Scientist: The target is the Expansin-like EG45 domain of Expansin-like protein 3 from Dictyostelium discoideum.

Target sequence: AGNCGFEKLNGPLGPGNYMIAALGSKLYQNGAQCGQCFKISNSKNASVTVMATDSCHDAGYCQRDNHFDLSPAAFSILGPQSQGVLDGLSYVKVPCEVSGN

Starting minibinder sequence: SSEALRRFLAAKRKVRRQMRRLKRMIENGASEKEIEDQATKIVQSVYGAQQKFASLGLAKTTEELENEARDFFEKNAPGLPEFGVSVRIRKQ

Structure prediction before any mutation:
């Protein structure tokens, strides 16, 4: 389960509802952005929409401004999984497009 | 090199045209989605220039372009796009 308490909600997109993210501490805002959808884009004109379902708290990347830990499926849309971390991205907040929610 | 600078200046002009276009769209009452799409283009162009030119001795000038775009968004569309995003793959 995630720190947003969405044990049965995996995110609004795609089969299996797996386009999800854990927000870095500054984005998480003590849960204020739980359930918010973010369209994350790279410099190569690729983008993915994820729902915030969790927080991340490590002392490194999770303390950056505007950091997301992404599910492998969402990460793969933005770059090769082997890179582990990507920088130089952007996001906008967008409505979540979920069936029945 | 002078070629890298010339190409950067072309990229900078493109970013500035995109910003002027967004400002006109806002003034003319374009939809939220159209504004979001144009803002995304601007950010992608800024980071595309940074990715291409920062390691070619133009790191400071690409940083200045990013700051110009941040100032533009703060004035004209506060809170719409966010720069400086990092993502990390989450292990299962």
């Amino acid at each position: 389960a995630g720190n947003c308490g969405f044990e049965k909600l995996n995110g609004p997109l795609g089969p299996g509802n797996y386009m999800i993210a854990a927000l870095g501490s500054k984005l998480y805002q003590n849960g204020a952005q739980c359930g918010q959808c973010f369209k994350i884009s790279n410099s190569k004109n690729a983008s993915v929409t994820v729902m915030a379902t969790d927080s991340c708290h490590d002392a490194g990347y999770c303390q950056r401004d505007n950091h997301f830990d992404l599910s492998p499926a969402a990460f793969s849309i933005l770059g090769p999984q082997s890179q582990g971390v990507l920088d130089g991205l952007s996001y906008v907040k967008v409505p979540c497009e979920v069936s029945g929610n | 090199s002078s070629e890298a600078l010339r190409r950067f200046l072309a990229a900078k002009r493109k970013v500035r045209r995109q910003m002027r276009r967004l400002k006109r769209m806002i003034e003319n009452g374009a939809s939220e989605k159209e504004i979001e799409d144009q803002a995304t283009k601007i950010v992608q162009s800024v980071y595309g220039a940074q990715q291409k030119f920062a390691s070619l001795g133009l790191a400071k000038t690409t940083e200045e372009l990013e700051n110009e775009a941040r100032d533009f968004f703060e004035k004209n569309a506060p809170g719409l796009p966010e720069f400086g995003v990092s993502v990390r793959i989450r292990k299962q």

Colleague: All structures and binding effects here are computed by a model rather than measured.

Scientist: The first trial pairs P81W in the binder's strand with R90L in the loop after it. Does this variant hold the target more tightly?

Colleague: Seemingly not; its predicted grip stays similar. W81 rests against target Y91 and V92, which proline only grazes, and hydrogen-bonds to the Y91 backbone. L90 keeps the backbone bond to target L70 but loses the salt bridge to D54. A gain may be offsetting a loss. The starting design remains the parent, the best so far.

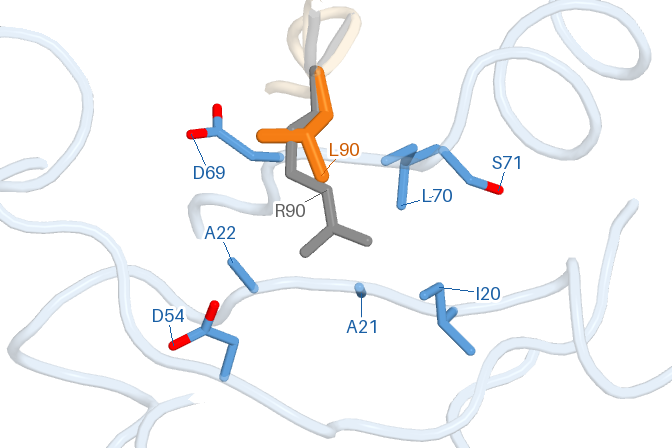
R90L near target D54, D69 and L70, with the old side chain gray, the new one orange and target residues blue. These views use one predicted model apiece and draw its polar contacts as dashes; the text goes by what most predictions agree on, which may be fewer bonds.

Scientist: Is V87W, in the strand, an upgrade over the parent?

Colleague: No, it's a large predicted downgrade. The valine nestles among target I40, F68, L70, F75 and L86. With tryptophan, the binder cannot be placed reliably, so there are no new contacts to read. The bulky, rigid ring probably overfills this hydrophobic pocket.

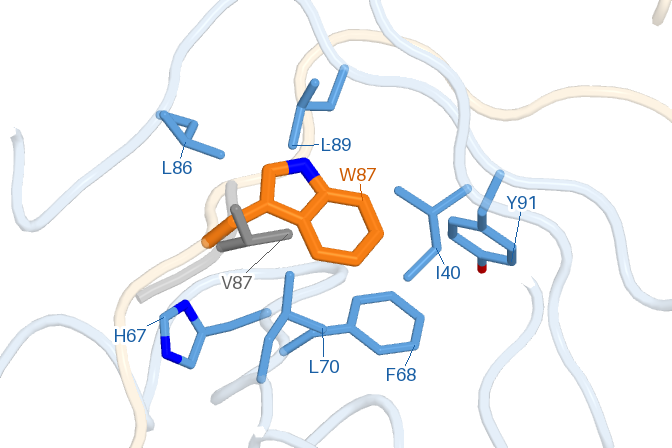
V87W with target I40, F68, L70 and L86.

Scientist: Which direction does binding move with the strand mutations F83T and G84W?

Colleague: Downward, in the prediction. The backbone hydrogen bond from binder F83 to target N66 disappears, and neither new side chain does more than brush the target. Losing an aromatic ring or a flexible glycine could unsettle the strand, but the two effects cannot be separated.

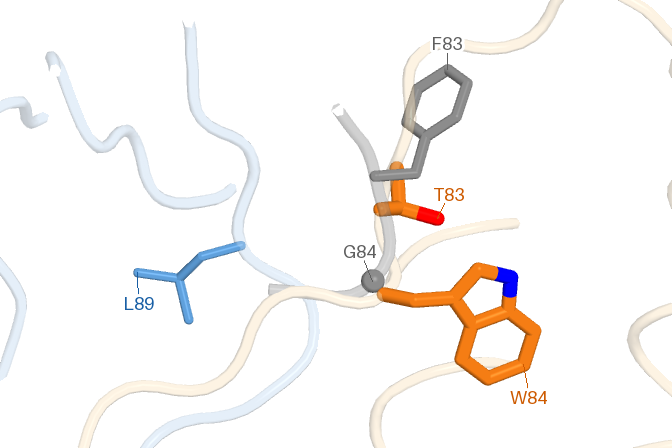
F83T and G84W beside target L89.

Scientist: Would you expect T40V in the second helix, with G84L in the strand, to destabilise the complex?

Colleague: No, its predicted stability is about the same. V40 gives up threonine's faint contact with target S41 and V92, while L84 gains a backbone hydrogen bond to target L89. Neither new side chain finds steady packing, which may be why the added hydrophobicity brings nothing.

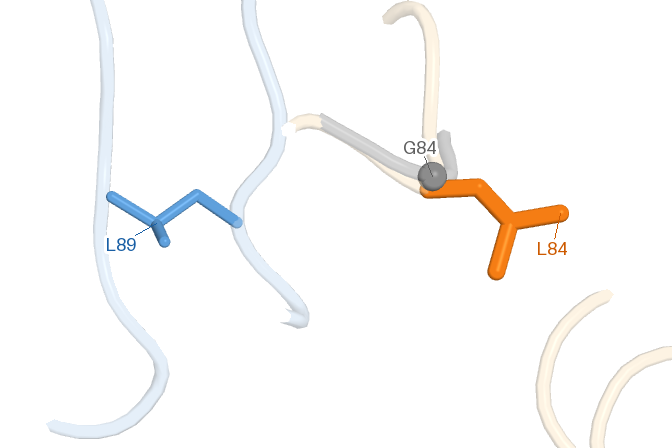
G84L next to target L89.

Scientist: Where does a variant with Y47Q in the second helix and R88H in the strand stand against the parent?

Colleague: Level with it in modelled binding. Tyrosine leans on target G88, whereas Q47 touches target S43 and hydrogen-bonds to S90 and the G88 backbone. H88 retains the backbone pairing but loses arginine's salt bridges to target D58 and D69. Either those bridges add little or the glutamine compensates.

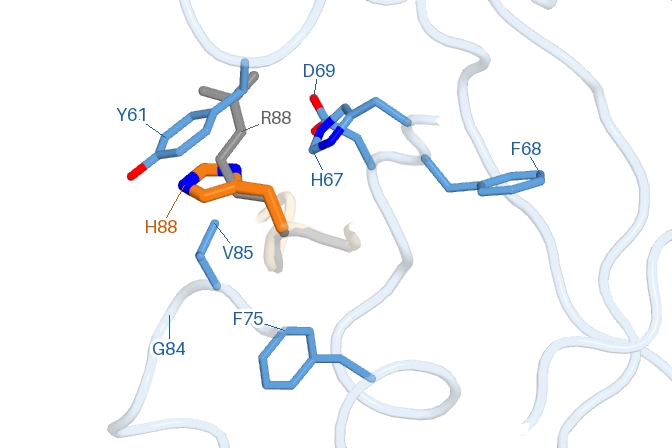
R88H among target Y61, F68, D69 and V85.

Scientist: Does Q51G, further along that helix, tighten the binder's hold?

Colleague: Apparently not; the computed grip is similar. Glycine removes the hydrogen bond to target S43, while binder Q44 comes to lie against that serine. The bond seems dispensable, as surface hydrogen bonds often are when water can replace them.

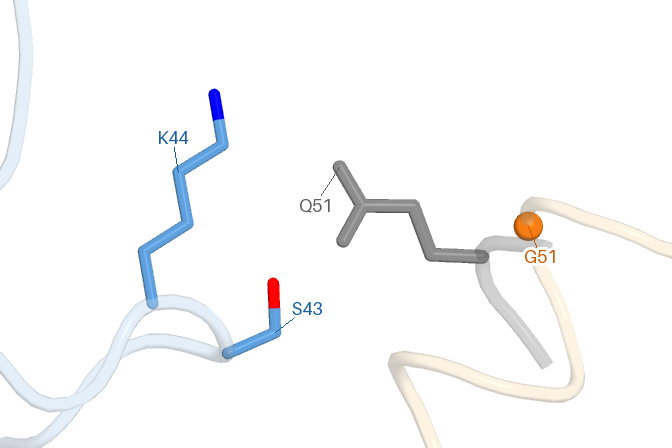
Q51G near target S43 and K44.

Scientist: Is V87M in the strand an upgrade?

Colleague: No, it's predicted to be a sideways move. Methionine keeps contact with target I40, F68 and L70, and trades packing with F75 and L86 for L78 and L89. Its flexible chain can presumably adapt to the pocket in a way tryptophan cannot.

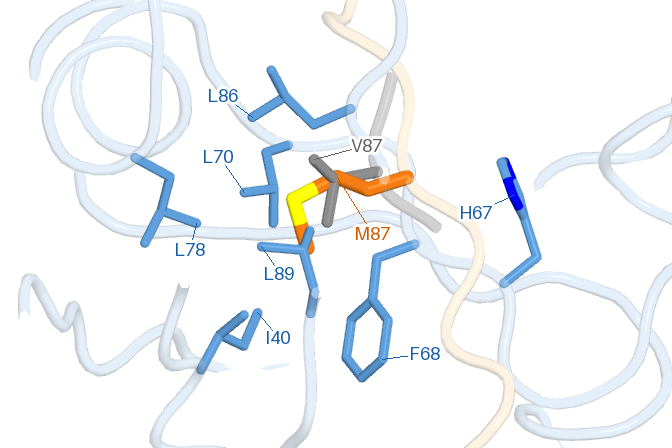
V87M surrounded by target I40, F68, L70, L78 and L89.

Scientist: Which way does binding go with P81V and I89P, at opposite ends of the strand?

Colleague: Upward, by the prediction, and this becomes the parent. V81 settles against target V92, which P81 scarcely reaches. P89 stays against target F75 and G84, but loses isoleucine's contacts with P72 and Q81 and the backbone bond to G84. Valine suits an extended strand, and proline may stiffen its far end, though neither mutation can be credited alone.

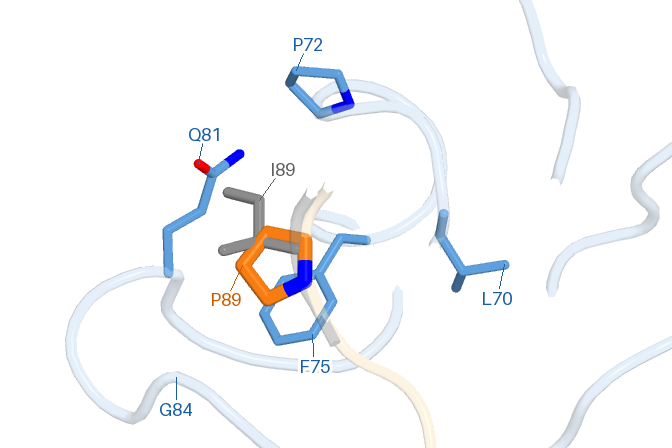
I89P with target P72, F75, Q81 and G84.

Scientist: Would V85S, in the middle of the strand, destabilise the complex?

Colleague: No, stability is expected to stay about the same. Valine lies against target F68, L89, S90 and Y91; the polar serine touches target N66 and L89. The backbone bonds to target G88 and L89 survive, suggesting that strand pairing matters more here than the side chain.

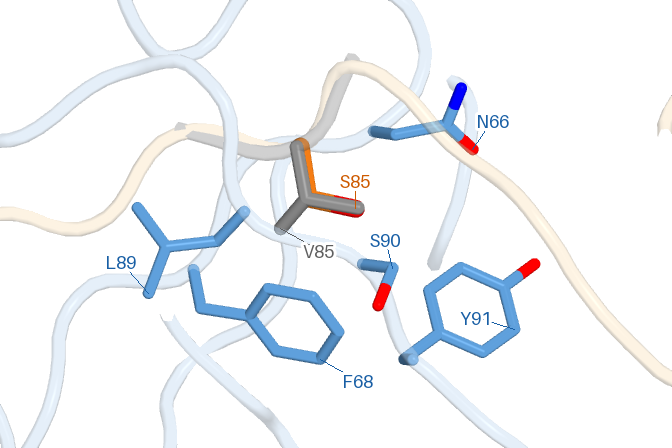
V85S near target N66, F68, L89, S90 and Y91.

Scientist: Where do G48S in the second helix and G79D in the loop before the strand leave the design?

Colleague: Slightly behind the parent in predicted binding. S48 skims target S43, where glycine has no steady partner, and D79 stays as marginal to target K93 as G79. The contacts don't explain the dip.

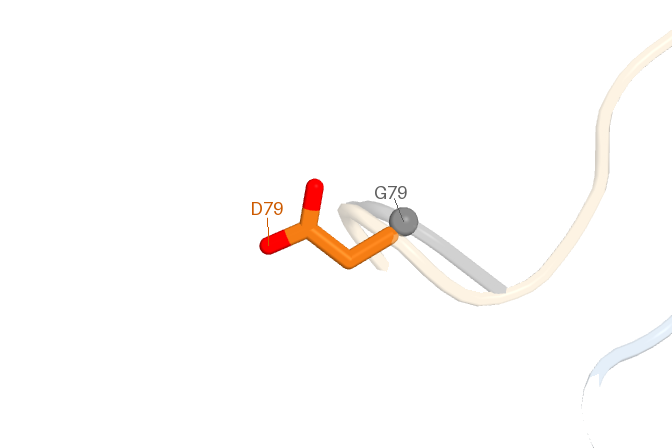
G79D, with no target residue close enough to be drawn.

Scientist: Does the loop mutation R90K give a firmer hold?

Colleague: Seemingly not; the modelled grip hardly changes. Lysine loses arginine's packing against target D69 and L70 but preserves the salt bridge to D54 and the backbone bond to L70. Either positive side chain appears to suit this acidic patch.

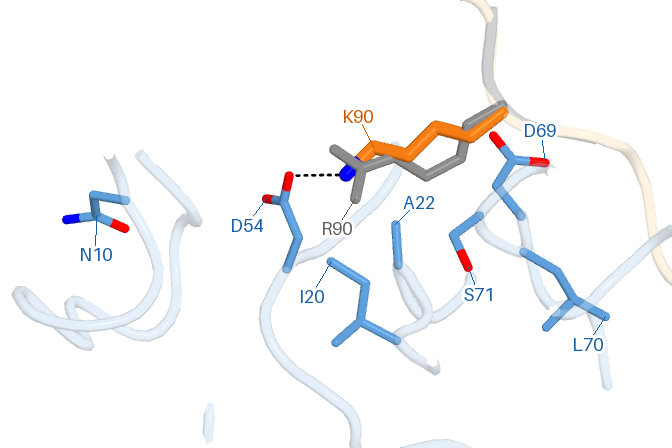
R90K beside target D54, D69 and L70.

Scientist: Is E36Y, in the second helix, an upgrade over the parent?

Colleague: No, the prediction makes it a sideways move. Glutamate touches target V94, and tyrosine extends that to K39 and V98. Elsewhere, binder Y47 loses contact with target S43. A wider footprint alone seems insufficient.

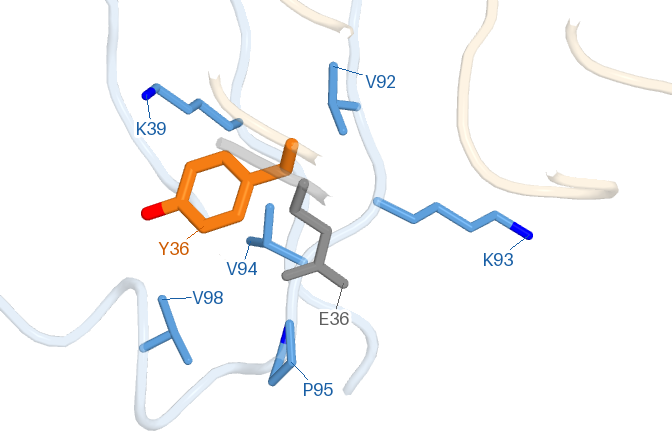
E36Y with target K39, V94 and V98.

Scientist: Which direction does binding move with E36W at the same position?

Colleague: Slightly upward in the model, so W36 is carried forward. It keeps the contact with target V94 and adds P95. A broad indole ring suits the nonpolar surfaces of valine and proline, and reaching that proline may be what sets it apart from tyrosine.

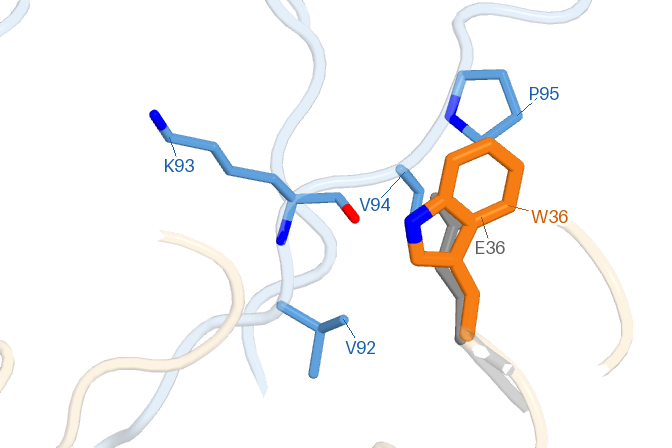
E36W next to target V94 and P95.

Scientist: Would you expect R90T, in the loop after the strand, to destabilise the complex?

Colleague: Yes, the complex is predicted to be less stable. Threonine touches target D69 and L70 and keeps the backbone bond, but cannot form the salt bridge to D54. Since lysine is tolerated, the charge probably helps. R90L loses it too without a net cost, but there P81W may mask the effect.

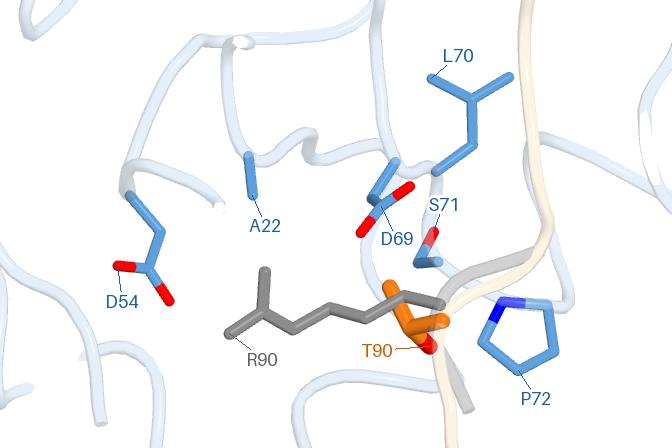
R90T near target D54, D69 and L70.

Scientist: Where does Y47L, in the second helix, stand relative to the parent?

Colleague: Far ahead in predicted binding, and it becomes the new parent. Leucine keeps the packing against target S41, N42, S43 and S90, while shedding tyrosine's contact with L89 and its hydrogen bonds to the backbone of G88, L89 and S90. Binder A39, V43 and Q51 gain contacts with target V92, S90 and S43, respectively. The smaller side chain may let the whole helix sit more snugly.

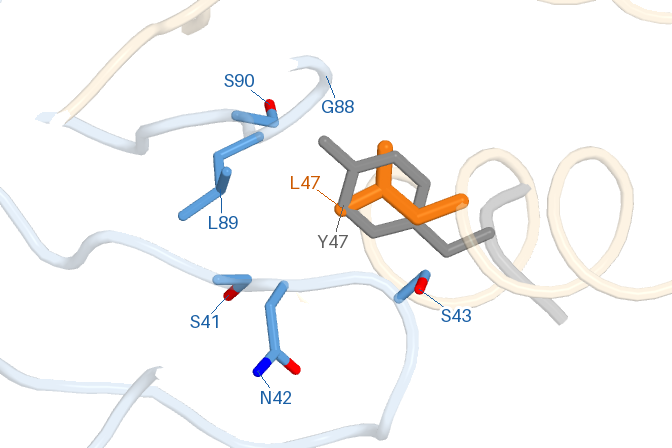
Y47L among target S41, N42, S43 and S90.

Scientist: Does L47T, at that same position, hold on more tightly?

Colleague: Seemingly not; its predicted grip loosens. Threonine still touches target S43 and hydrogen-bonds to S90, but no longer covers S41 and N42. Although these target residues are polar, leucine's longer nonpolar surface appears to be worth more than that bond.

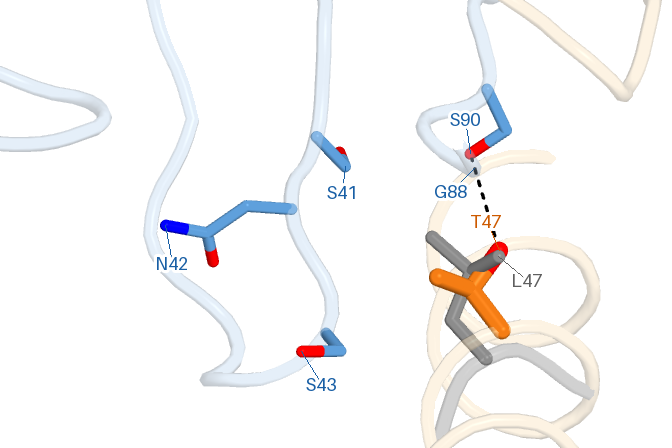
L47T with target S41, N42, S43 and S90.

Scientist: Is S86T, in the strand, an upgrade?

Colleague: No, it's a sideways move in computed binding. Like serine, threonine pairs with the backbone of target N66 and F68, hydrogen-bonds to H67 and rests against D87. The hydroxyl is preserved, and the extra methyl seems to add little.

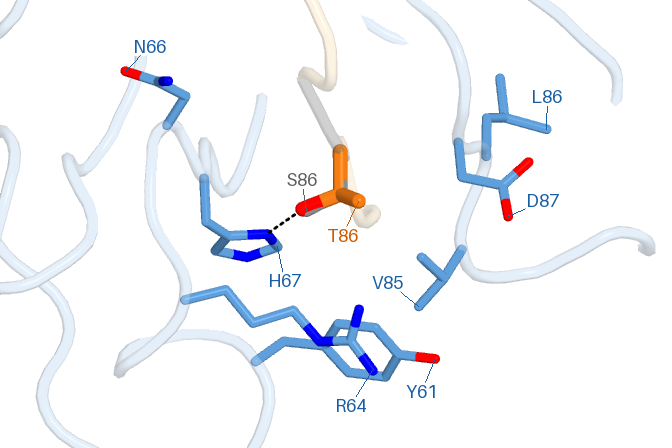
S86T near target N66, H67 and D87.

Scientist: Which way does binding move with K91M, in the binder's C-terminal loop?

Colleague: Nowhere; the prediction stays flat. Neither lysine nor methionine makes lasting contact with the target, which probably explains why removing this charge matters so little.

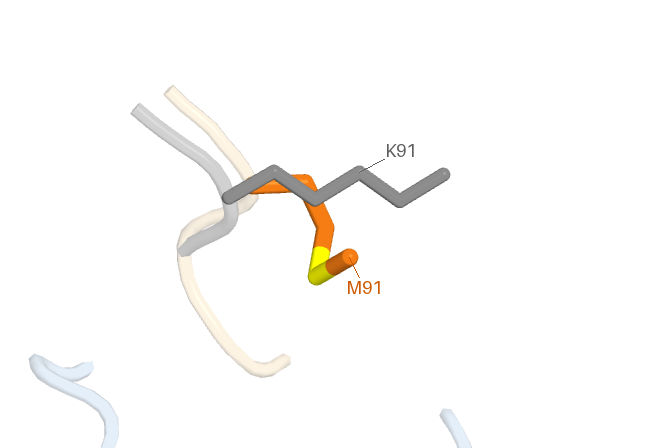
K91M, with no target residue near enough to appear.

Scientist: Which design is best overall?

Colleague: The one carrying E36W, Y47L, P81V and I89P. It is predicted to bind far better than the start, and its interface is modelled with confidence.

Final sequence: SSEALRRFLAAKRKVRRQMRRLKRMIENGASEKEIWDQATKIVQSVLGAQQKFASLGLAKTTEELENEARDFFEKNAPGLVEFGVSVRPRKQ

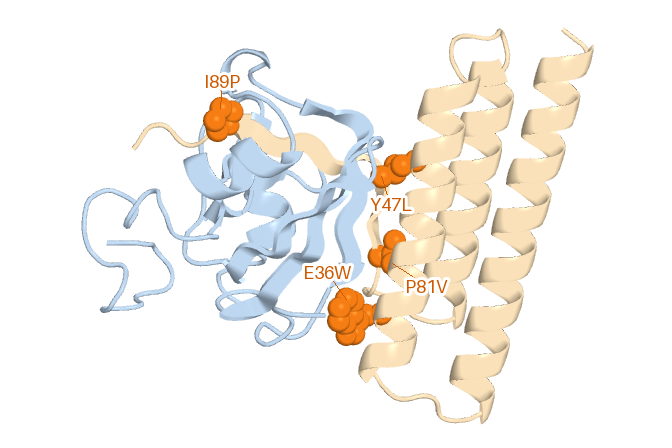
The final complex, with the target pale blue, the binder pale orange and side chains that differ from the start as orange spheres.

Scientist: What does this target want from a binder?

Colleague: The predictions favor an extended segment, binder residues 80 to 90, whose backbone pairs with the target along N66 to L70 and L86 to K93. Binder position 87 should fill the pocket around target I40 and L70 with a compact or flexible hydrophobic residue, such as valine or methionine. Position 90 does well with arginine or lysine facing target D54. Binder V81 and P89 are favored as a pair, while 85 tolerates serine and 86 threonine.

On the binder's helix, the largest predicted gain comes from leucine at 47, against target S41 to S43 and S90. Tryptophan at binder position 36 adds a little, lying over target V94 and P95. The predictions argue against tryptophan at 87, threonine at 47 or 90, F83T combined with G84W and, more mildly, G48S combined with G79D.